Scientist: How does a helical minibinder grip exposed beta strands, where greasy side chains need covering but polar backbone groups need hydrogen-bond partners? That is the problem posed by this PDZ domain-containing protein from Rhizobium.

The target sequence is MLALATLQRLQSDSDAFGRAEGAFVGSLSDPSKASVAGLTPGDVIVSVDQKLVNSPEMVVDLARKDKNLLLLGIFRDGHVRFLVVK

The 65-residue starting binder is MKKKKKSKSEVLEDLRIAAKLFLKRFKKFEKAARKNPSAAARRQLRQLERFFRELRRNMLEALRA

The predicted pose of the binder on its target:
């Protein structure tokens, strides 16, 4: 579901306070399942299916499961928002 | 062709799906915690509570739009 997005490791002293860890979205194909769900470059993925993630590898691992839906928690504009990728 | 934000209805449907997934995870946690109540189980519960607070905030924002 996230195959058309580039993900990058956050630096430990990033501006994502309380969310210093996660997977930064560097680029995203448009249209894609992720972009239709509302994901944008600049978002930081902080959870996948309600499991906290601190690396792109964790996101890929959790997204790889056989699922019809993927629930992302993303940090944007100082807050966590939830996006459903179908 | 316009690229628009999701409608209020679409956002609420997504949050309904998130709530269903939350309940599924909560059921798994409850079953495990009943079998082995521990400090690890209490930490897991706090994580679930944090997720629920964020979910509620997202719902309130969607209703204000």
């Amino acid at each position: 579901m996230l195959a058309l997005a580039t993900l990058q490791r956050l630096q430990s002293d990033s501006d994502a306070f309380g969310r210093a860890e996660g997977a930064f979205v560097g680029s995203l194909s448009d249209p894609s399942k992720a972009s239709v769900a509302g994901l944008t470059p600049g978002d930081v993925i902080v959870s996948v299916d309600q499991k906290l993630v601190n690396s792109p590898e964790m996101v890929v691992d959790l997204a790889r499961k056989d699922k019809n839906l993927l629930l992302l928690g993303i940090f944007r504009d100082g807050h966590v928002r939830f996006l459903v990728v179908k | 062709m316009k690229k628009k934000k999701k409608s209020k209805s679409e956002v609420l449907e997504d949050l309904r799906i998130a709530a269903k997934l939350f309940l599924k995870r909560f059921k798994k946690f409850e079953k495990a915690a009943r079998k082995n109540p521990s400090a690890a189980a209490r930490r897991q519960l706090r994580q679930l509570e944090r997720f629920f607070r964020e979910l509620r905030r997202n719902m309130l924002e969607a209703l204000r739009a």

Colleague: Every structure and binding effect here is a model prediction, and none is an experimental finding. The binder's first helix lies across target L69, L71 and V84, while its second runs along target H79 to F82. Each candidate is compared with the baseline, the best design so far.

Scientist: Quick sanity check on L21D: gain, loss, or wash?

Colleague: A predicted loss. Binder L21, in the first helix, rests against target L71, and its backbone hydrogen-bonds to target Q50. With aspartate, no reliable bound arrangement emerges, plausibly because a charge is costly beside that nonpolar leucine. L21 stays.

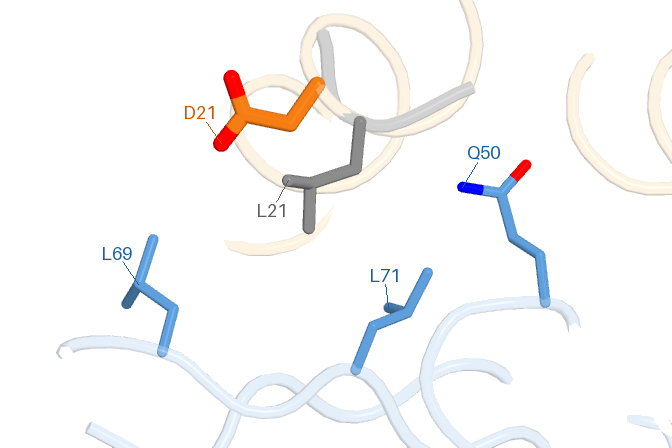
L21D overlaid on the earlier design's pose, with the old side chain gray, the new one orange, and target Q50, L69 and L71 blue. Only one of the repeated predictions is pictured each time, with dashes for its possible hydrogen bonds; the text counts only contacts that most of the models share.

Scientist: Should I expect R57L to leave binding intact, or change it?

Colleague: Expect a change for the worse. R57, in the binder's second helix, lies against target H79, and the leucine version has no dependable placement. A long, polar-tipped side chain may suit this spot better, so arginine remains.

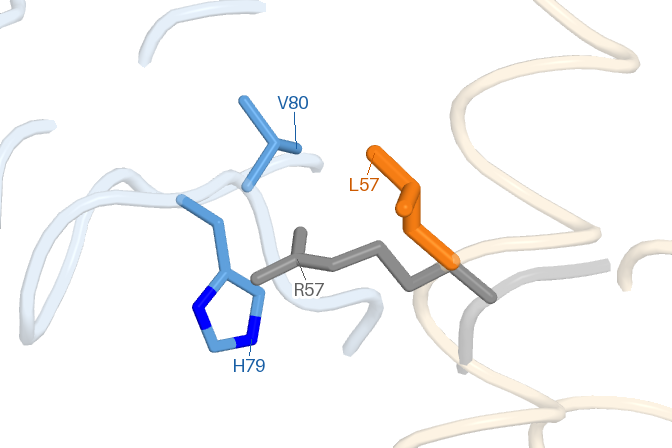
R57L beside target H79 and V80.

Scientist: Assuming R57S/N58I were built, would it beat the baseline?

Colleague: Probably not; it is predicted to fall short and is set aside. Next to R57, binder N58 touches target F82 and hydrogen-bonds to the backbone of target V80 and F82. Isoleucine's side chain cannot make those bonds, though either replacement could explain why the docking becomes uncertain.

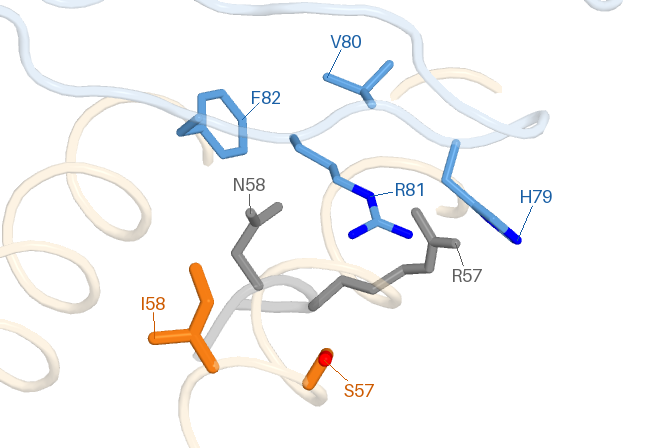
R57S/N58I with target H79, V80, R81 and F82.

Scientist: Is F29Q/F51W predicted to be the better binder?

Colleague: Yes, predicted better, and it becomes the baseline. In the second helix, binder F51 meets target Q50, L71 and F82; tryptophan gives up L71 but reaches target S47 and L52. Binder F22 also gains contact with target Q50, L71 and F82, while binder A18 loses L71 and binder E54 loses F82. Position 29, in the first helix, has no steady contact either way. The broader ring is the likelier cause, but neither replacement is tested alone.

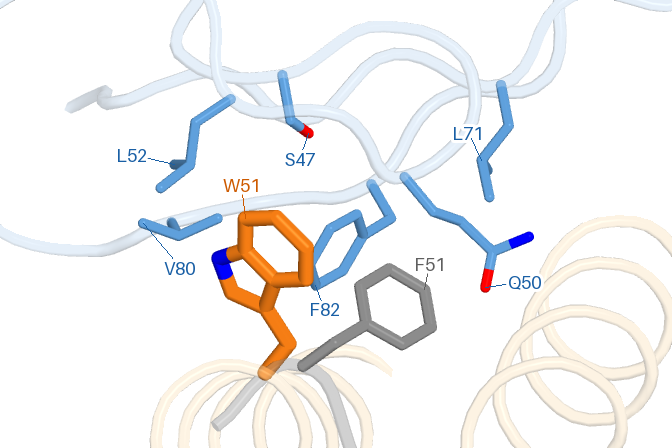
F51W among target S47, Q50, L52, L71, V80 and F82.

Scientist: How would E54D change engagement with the target?

Colleague: It strengthens the modelled engagement and is carried forward. This second-helix glutamate touches target V80, whereas aspartate touches both V80 and F82. The charge is the same, so the shorter side chain may simply fit more neatly against the strand.

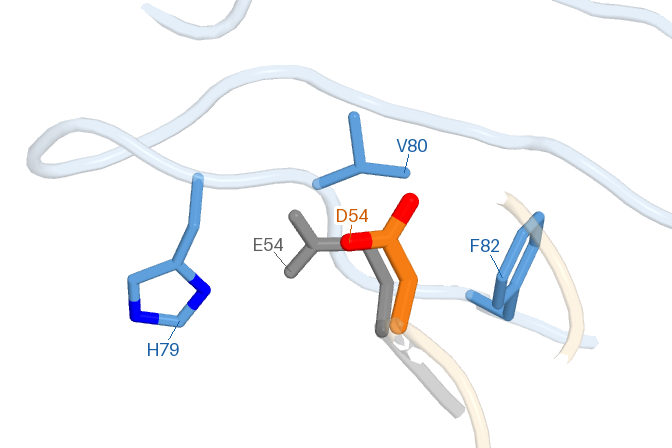
E54D near target H79, V80 and F82.

Scientist: True or false: L55M/E61W strengthens binding.

Colleague: False; predicted binding gets much weaker, and the baseline stands. In the second helix, binder L55 covers target F82, and binder E61 forms a salt bridge with target R81. The candidate finds no convincing position. Tryptophan cannot keep the charge pairing and methionine reshapes the packing, so either may contribute.

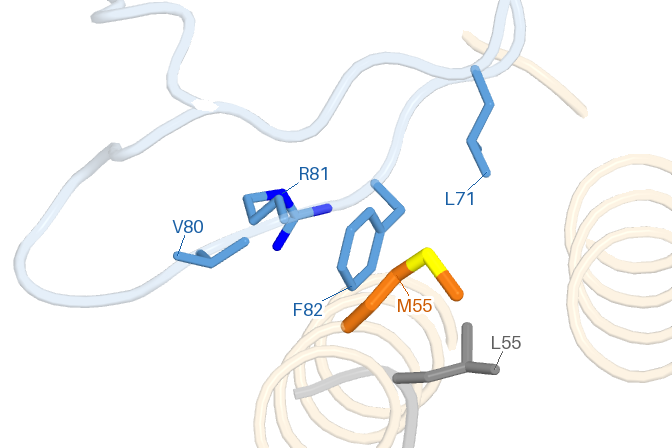
L55M overlaid on the earlier pose, with target L71, V80, R81 and F82.

Scientist: Is W51F/D54A a gain, a loss, or a wash?

Colleague: A large predicted loss, so neither is kept. Binder W51 spans target S47, Q50, L52 and F82, and binder D54 adjoins target V80 and F82. Shrinking both leaves the binding mode unresolved. The starting design accommodates F51, which suggests that alanine or the combination matters too.

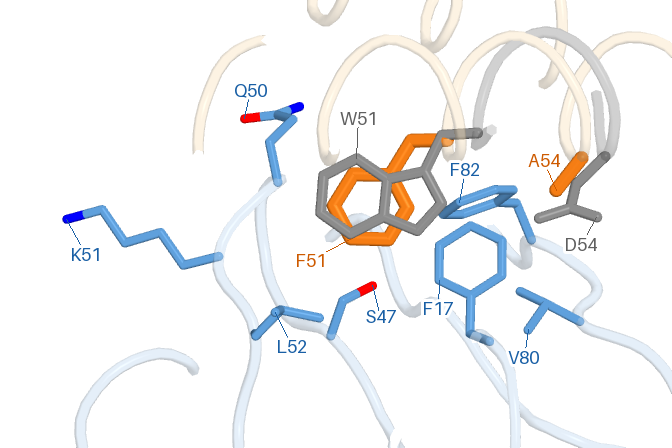
W51F/D54A with target residues including S47, Q50, L52, V80 and F82.

Scientist: Would L21V/L55F leave binding intact, or change it?

Colleague: Change it, much for the worse in the prediction, so both leucines stay. They sit on different binder helices, L21 against target L71 and L55 against target F82, and the candidate cannot be placed reliably. Valine may reach too little or phenylalanine crowd too much; the pair doesn't separate those possibilities.

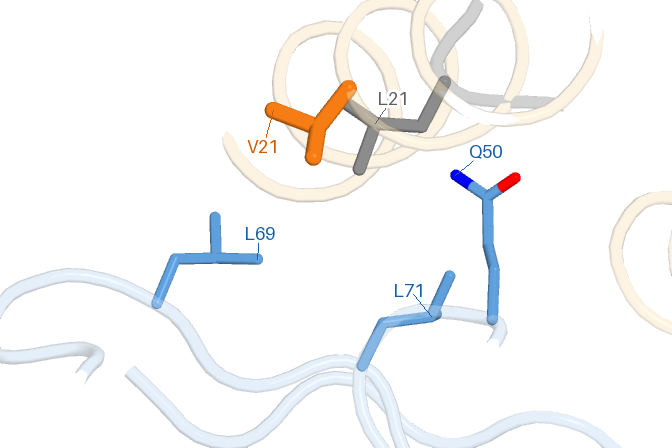
L21V beside target Q50, L69 and L71.

Scientist: If A18Q were built, would it outdo the baseline?

Colleague: Probably not; it is expected to fall far short. In the current baseline, first-helix A18 sits against target L71. Glutamine yields no trustworthy complex, perhaps because a longer, polar side chain cannot fit where the helix approaches the strand. Alanine stays.

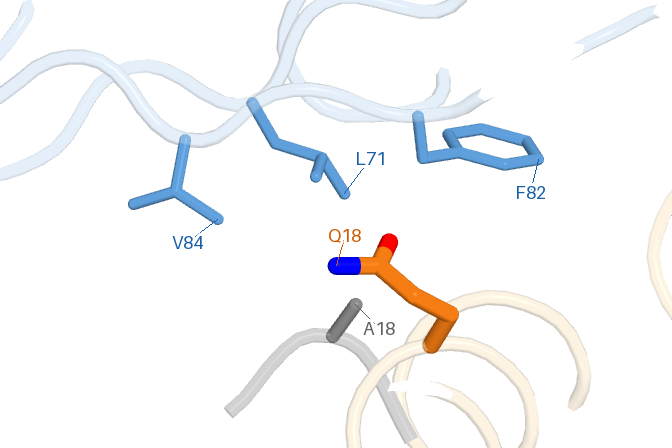
A18Q facing target L71, F82 and V84.

Scientist: Is L21Y predicted to bind better?

Colleague: No, predicted worse, and leucine is retained. Tyrosine preserves the backbone hydrogen bond to target Q50 but loses the contact with target L71. Elsewhere, binder K6 gains a hydrogen bond to the backbone of target V84, and binder R25 is no longer near the like charge of target K51. Those apparent benefits don't compensate, suggesting that leucine's fit against L71 matters.

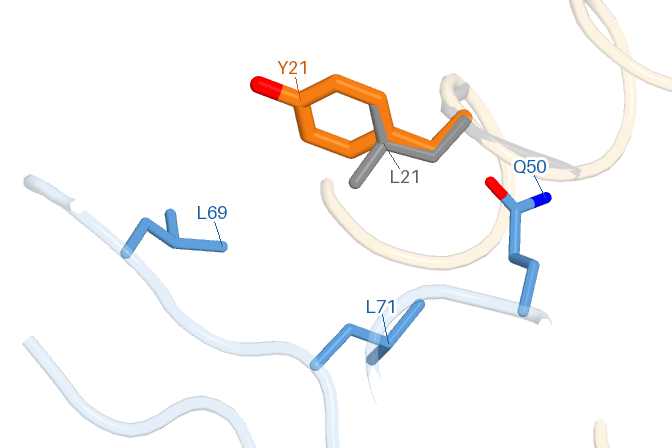
L21Y with target Q50, L69 and L71.

Scientist: What would K4S do to engagement?

Colleague: It leaves predicted engagement about unchanged and isn't adopted. K4, in the binder's N-terminal loop, has no steady partner, and serine only grazes target V36. Binder K6 gains a hydrogen bond to target V84's backbone while binder D54 loses target F82, changes that may offset each other.

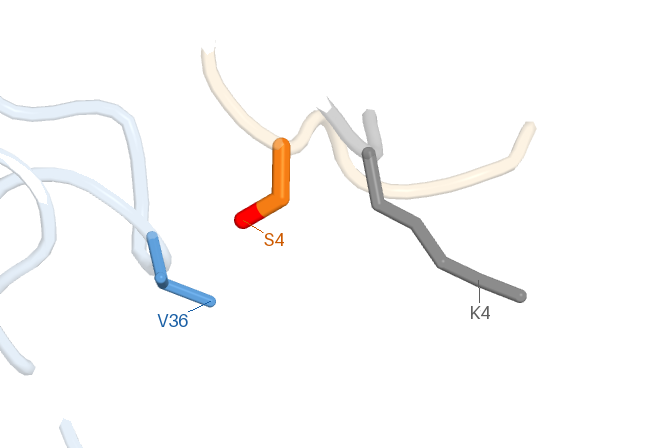
K4S near target V36.

Scientist: True or false: N58I alone strengthens binding.

Colleague: False; computed binding is far weaker, so N58 remains. In this baseline it contacts target R81 and hydrogen-bonds to the backbone of target V80 and F82. Isoleucine gives no credible docking, probably because it would cover polar backbone groups without offering them a partner.

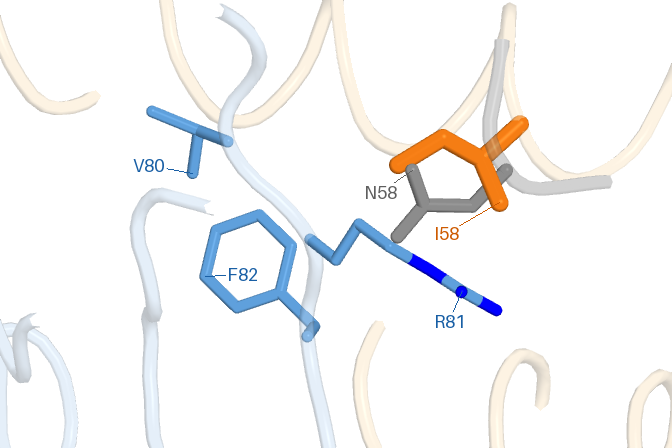
N58I alongside target V80, R81 and F82.

Scientist: A quick check on F22L: gain, loss, or wash?

Colleague: A predicted gain, and the new baseline. First-helix F22 touches target Q50, L71 and F82, while leucine keeps only Q50 and F82. Binder L21 also loses its backbone bond to target Q50, and binder D54 its contact with target F82. The contacts don't explain this improvement.

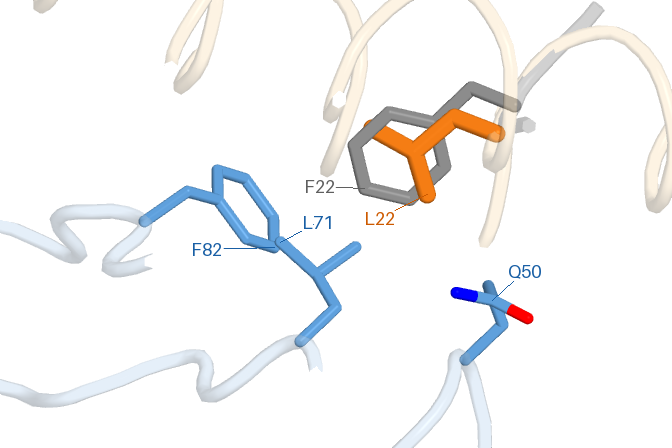
F22L among target Q50, L71 and F82.

Scientist: Should I expect K5G to preserve binding, or alter it?

Colleague: Expect it to stay about the same. Neither residue at this binder loop position holds on to the target, which may be why it matters little, although binder L22 loses touch with target Q50. The baseline keeps lysine.

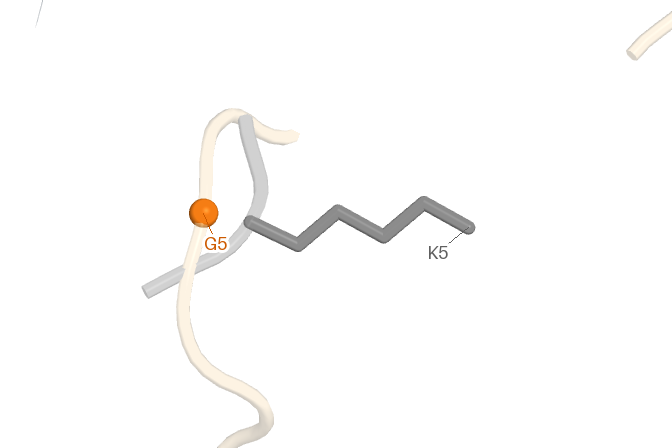
K5G, with no target residue close enough to be drawn.

Scientist: Supposing A18Y were made, would it beat the baseline?

Colleague: Probably not; predicted binding is far poorer, and it is dropped. Alanine's close contact with target L71 gives way to an uncertain placement. Tyrosine and glutamine differ chemically but both are much larger than alanine, so limited room is the simplest inference.

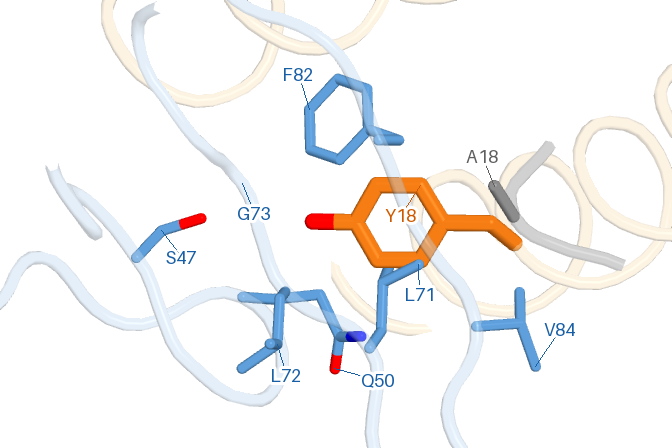
A18Y overlaid on the earlier pose, with target residues including L71, F82 and V84.

Scientist: Is Q47W/L55Y predicted to be the stronger binder?

Colleague: No, predicted much weaker, so the baseline holds. In the second helix, binder Q47 leans on target L52 and binder L55 on target F82. With both enlarged to aromatics, no well-defined complex appears. Crowding is plausible, but neither replacement can be singled out.

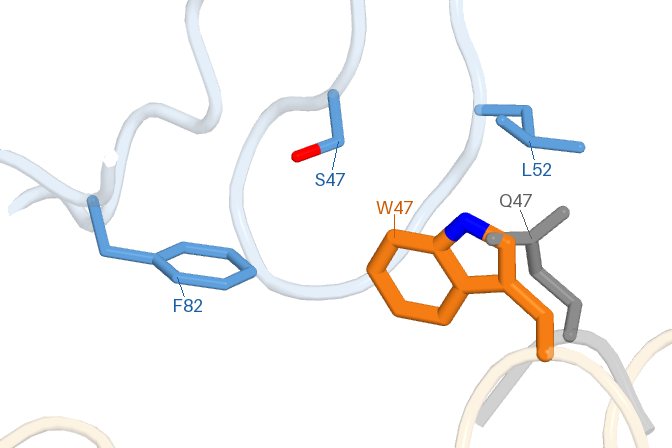
Q47W overlaid on the earlier pose, with target S47, L52 and F82.

Scientist: How would K6L/N58Q affect engagement?

Colleague: It strengthens predicted engagement, and both are carried forward. Binder loop position 6 shifts from target A37 to V36, a reasonable partner for leucine. Binder Q58 keeps the contact with target R81 and the hydrogen bond to target F82's backbone, and now also rests against F82. It loses the bond to target V80's backbone, which binder D54 takes up. Binder W51 also reaches V80, and binder K2 meets target P31. The strand thus keeps its polar partners, though the credit belongs to the pair.

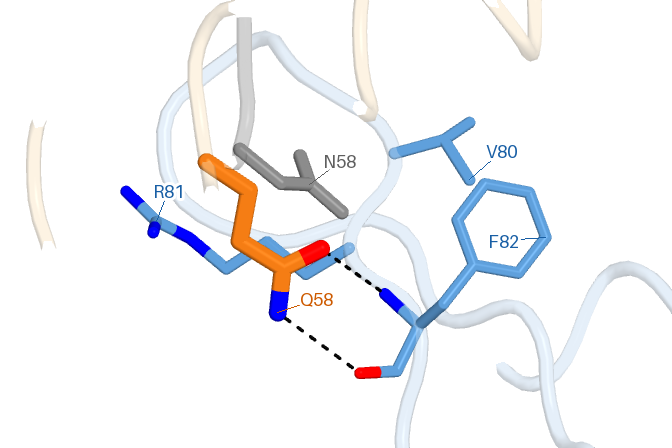
N58Q beside target V80, R81 and F82.

Scientist: True or false: K2P/L22Q improves binding.

Colleague: False; predicted binding is essentially unchanged, and neither is adopted. Proline keeps the binder loop's contact with target P31, while Q22 only brushes target Q50 and F82, where leucine sits more firmly. Binder L21 regains its backbone bond to Q50, but binder R25 nears the like-charged target K51. Target V80 also loses its contact with binder W51 and its hydrogen bond from binder D54. The contacts don't make clear why this comes out even.

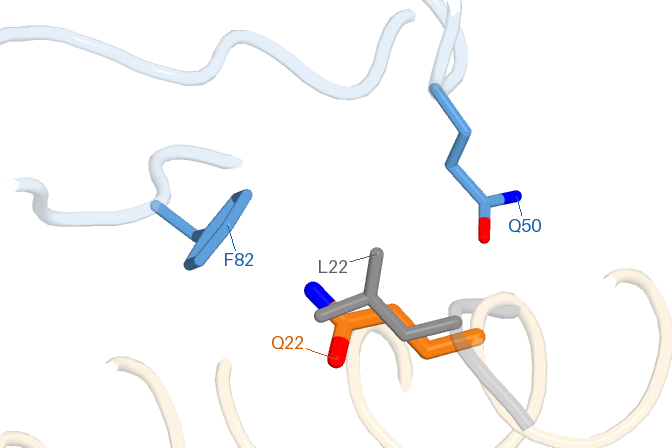
L22Q near target Q50 and F82.

Scientist: Which design is best overall?

Colleague: The one carrying K6L/F22L/F29Q/F51W/E54D/N58Q. It is predicted to bind far better than the start, with a confidently modelled interface.

Its sequence is MKKKKLSKSEVLEDLRIAAKLLLKRFKKQEKAARKNPSAAARRQLRQLERWFRDLRRQMLEALRA

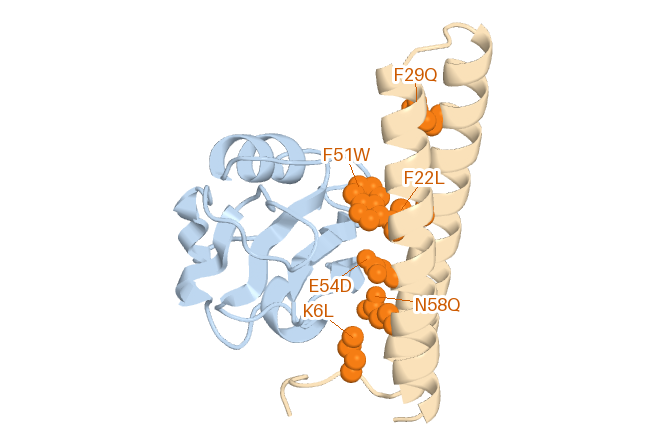
The whole final complex, with the target pale blue, the binder pale orange, and side chains that differ from the start as orange spheres.

Scientist: So what does this target want from a binder?

Colleague: The predictions favor closely fitted nonpolar cover for target L71 and F82: a small alanine at binder position 18, leucines at 21 and 55, and leucine over phenylalanine at 22. They favor a broad tryptophan at 51, although the evidence at 51 and 55 comes from paired replacements. Along target H79 to F82, they favor polar binder residues: a short aspartate at 54, arginine at 57, an amide at 58 to hydrogen-bond to the backbone, and probably glutamate at 61 opposite target R81.

Binder loop positions 4 and 5 appear tolerant, while leucine at 6 is supported only alongside Q58. The predictions argue against bulk at 18, aspartate or tyrosine at 21, leucine at 57 and isoleucine at 58, and more tentatively against replacing L55.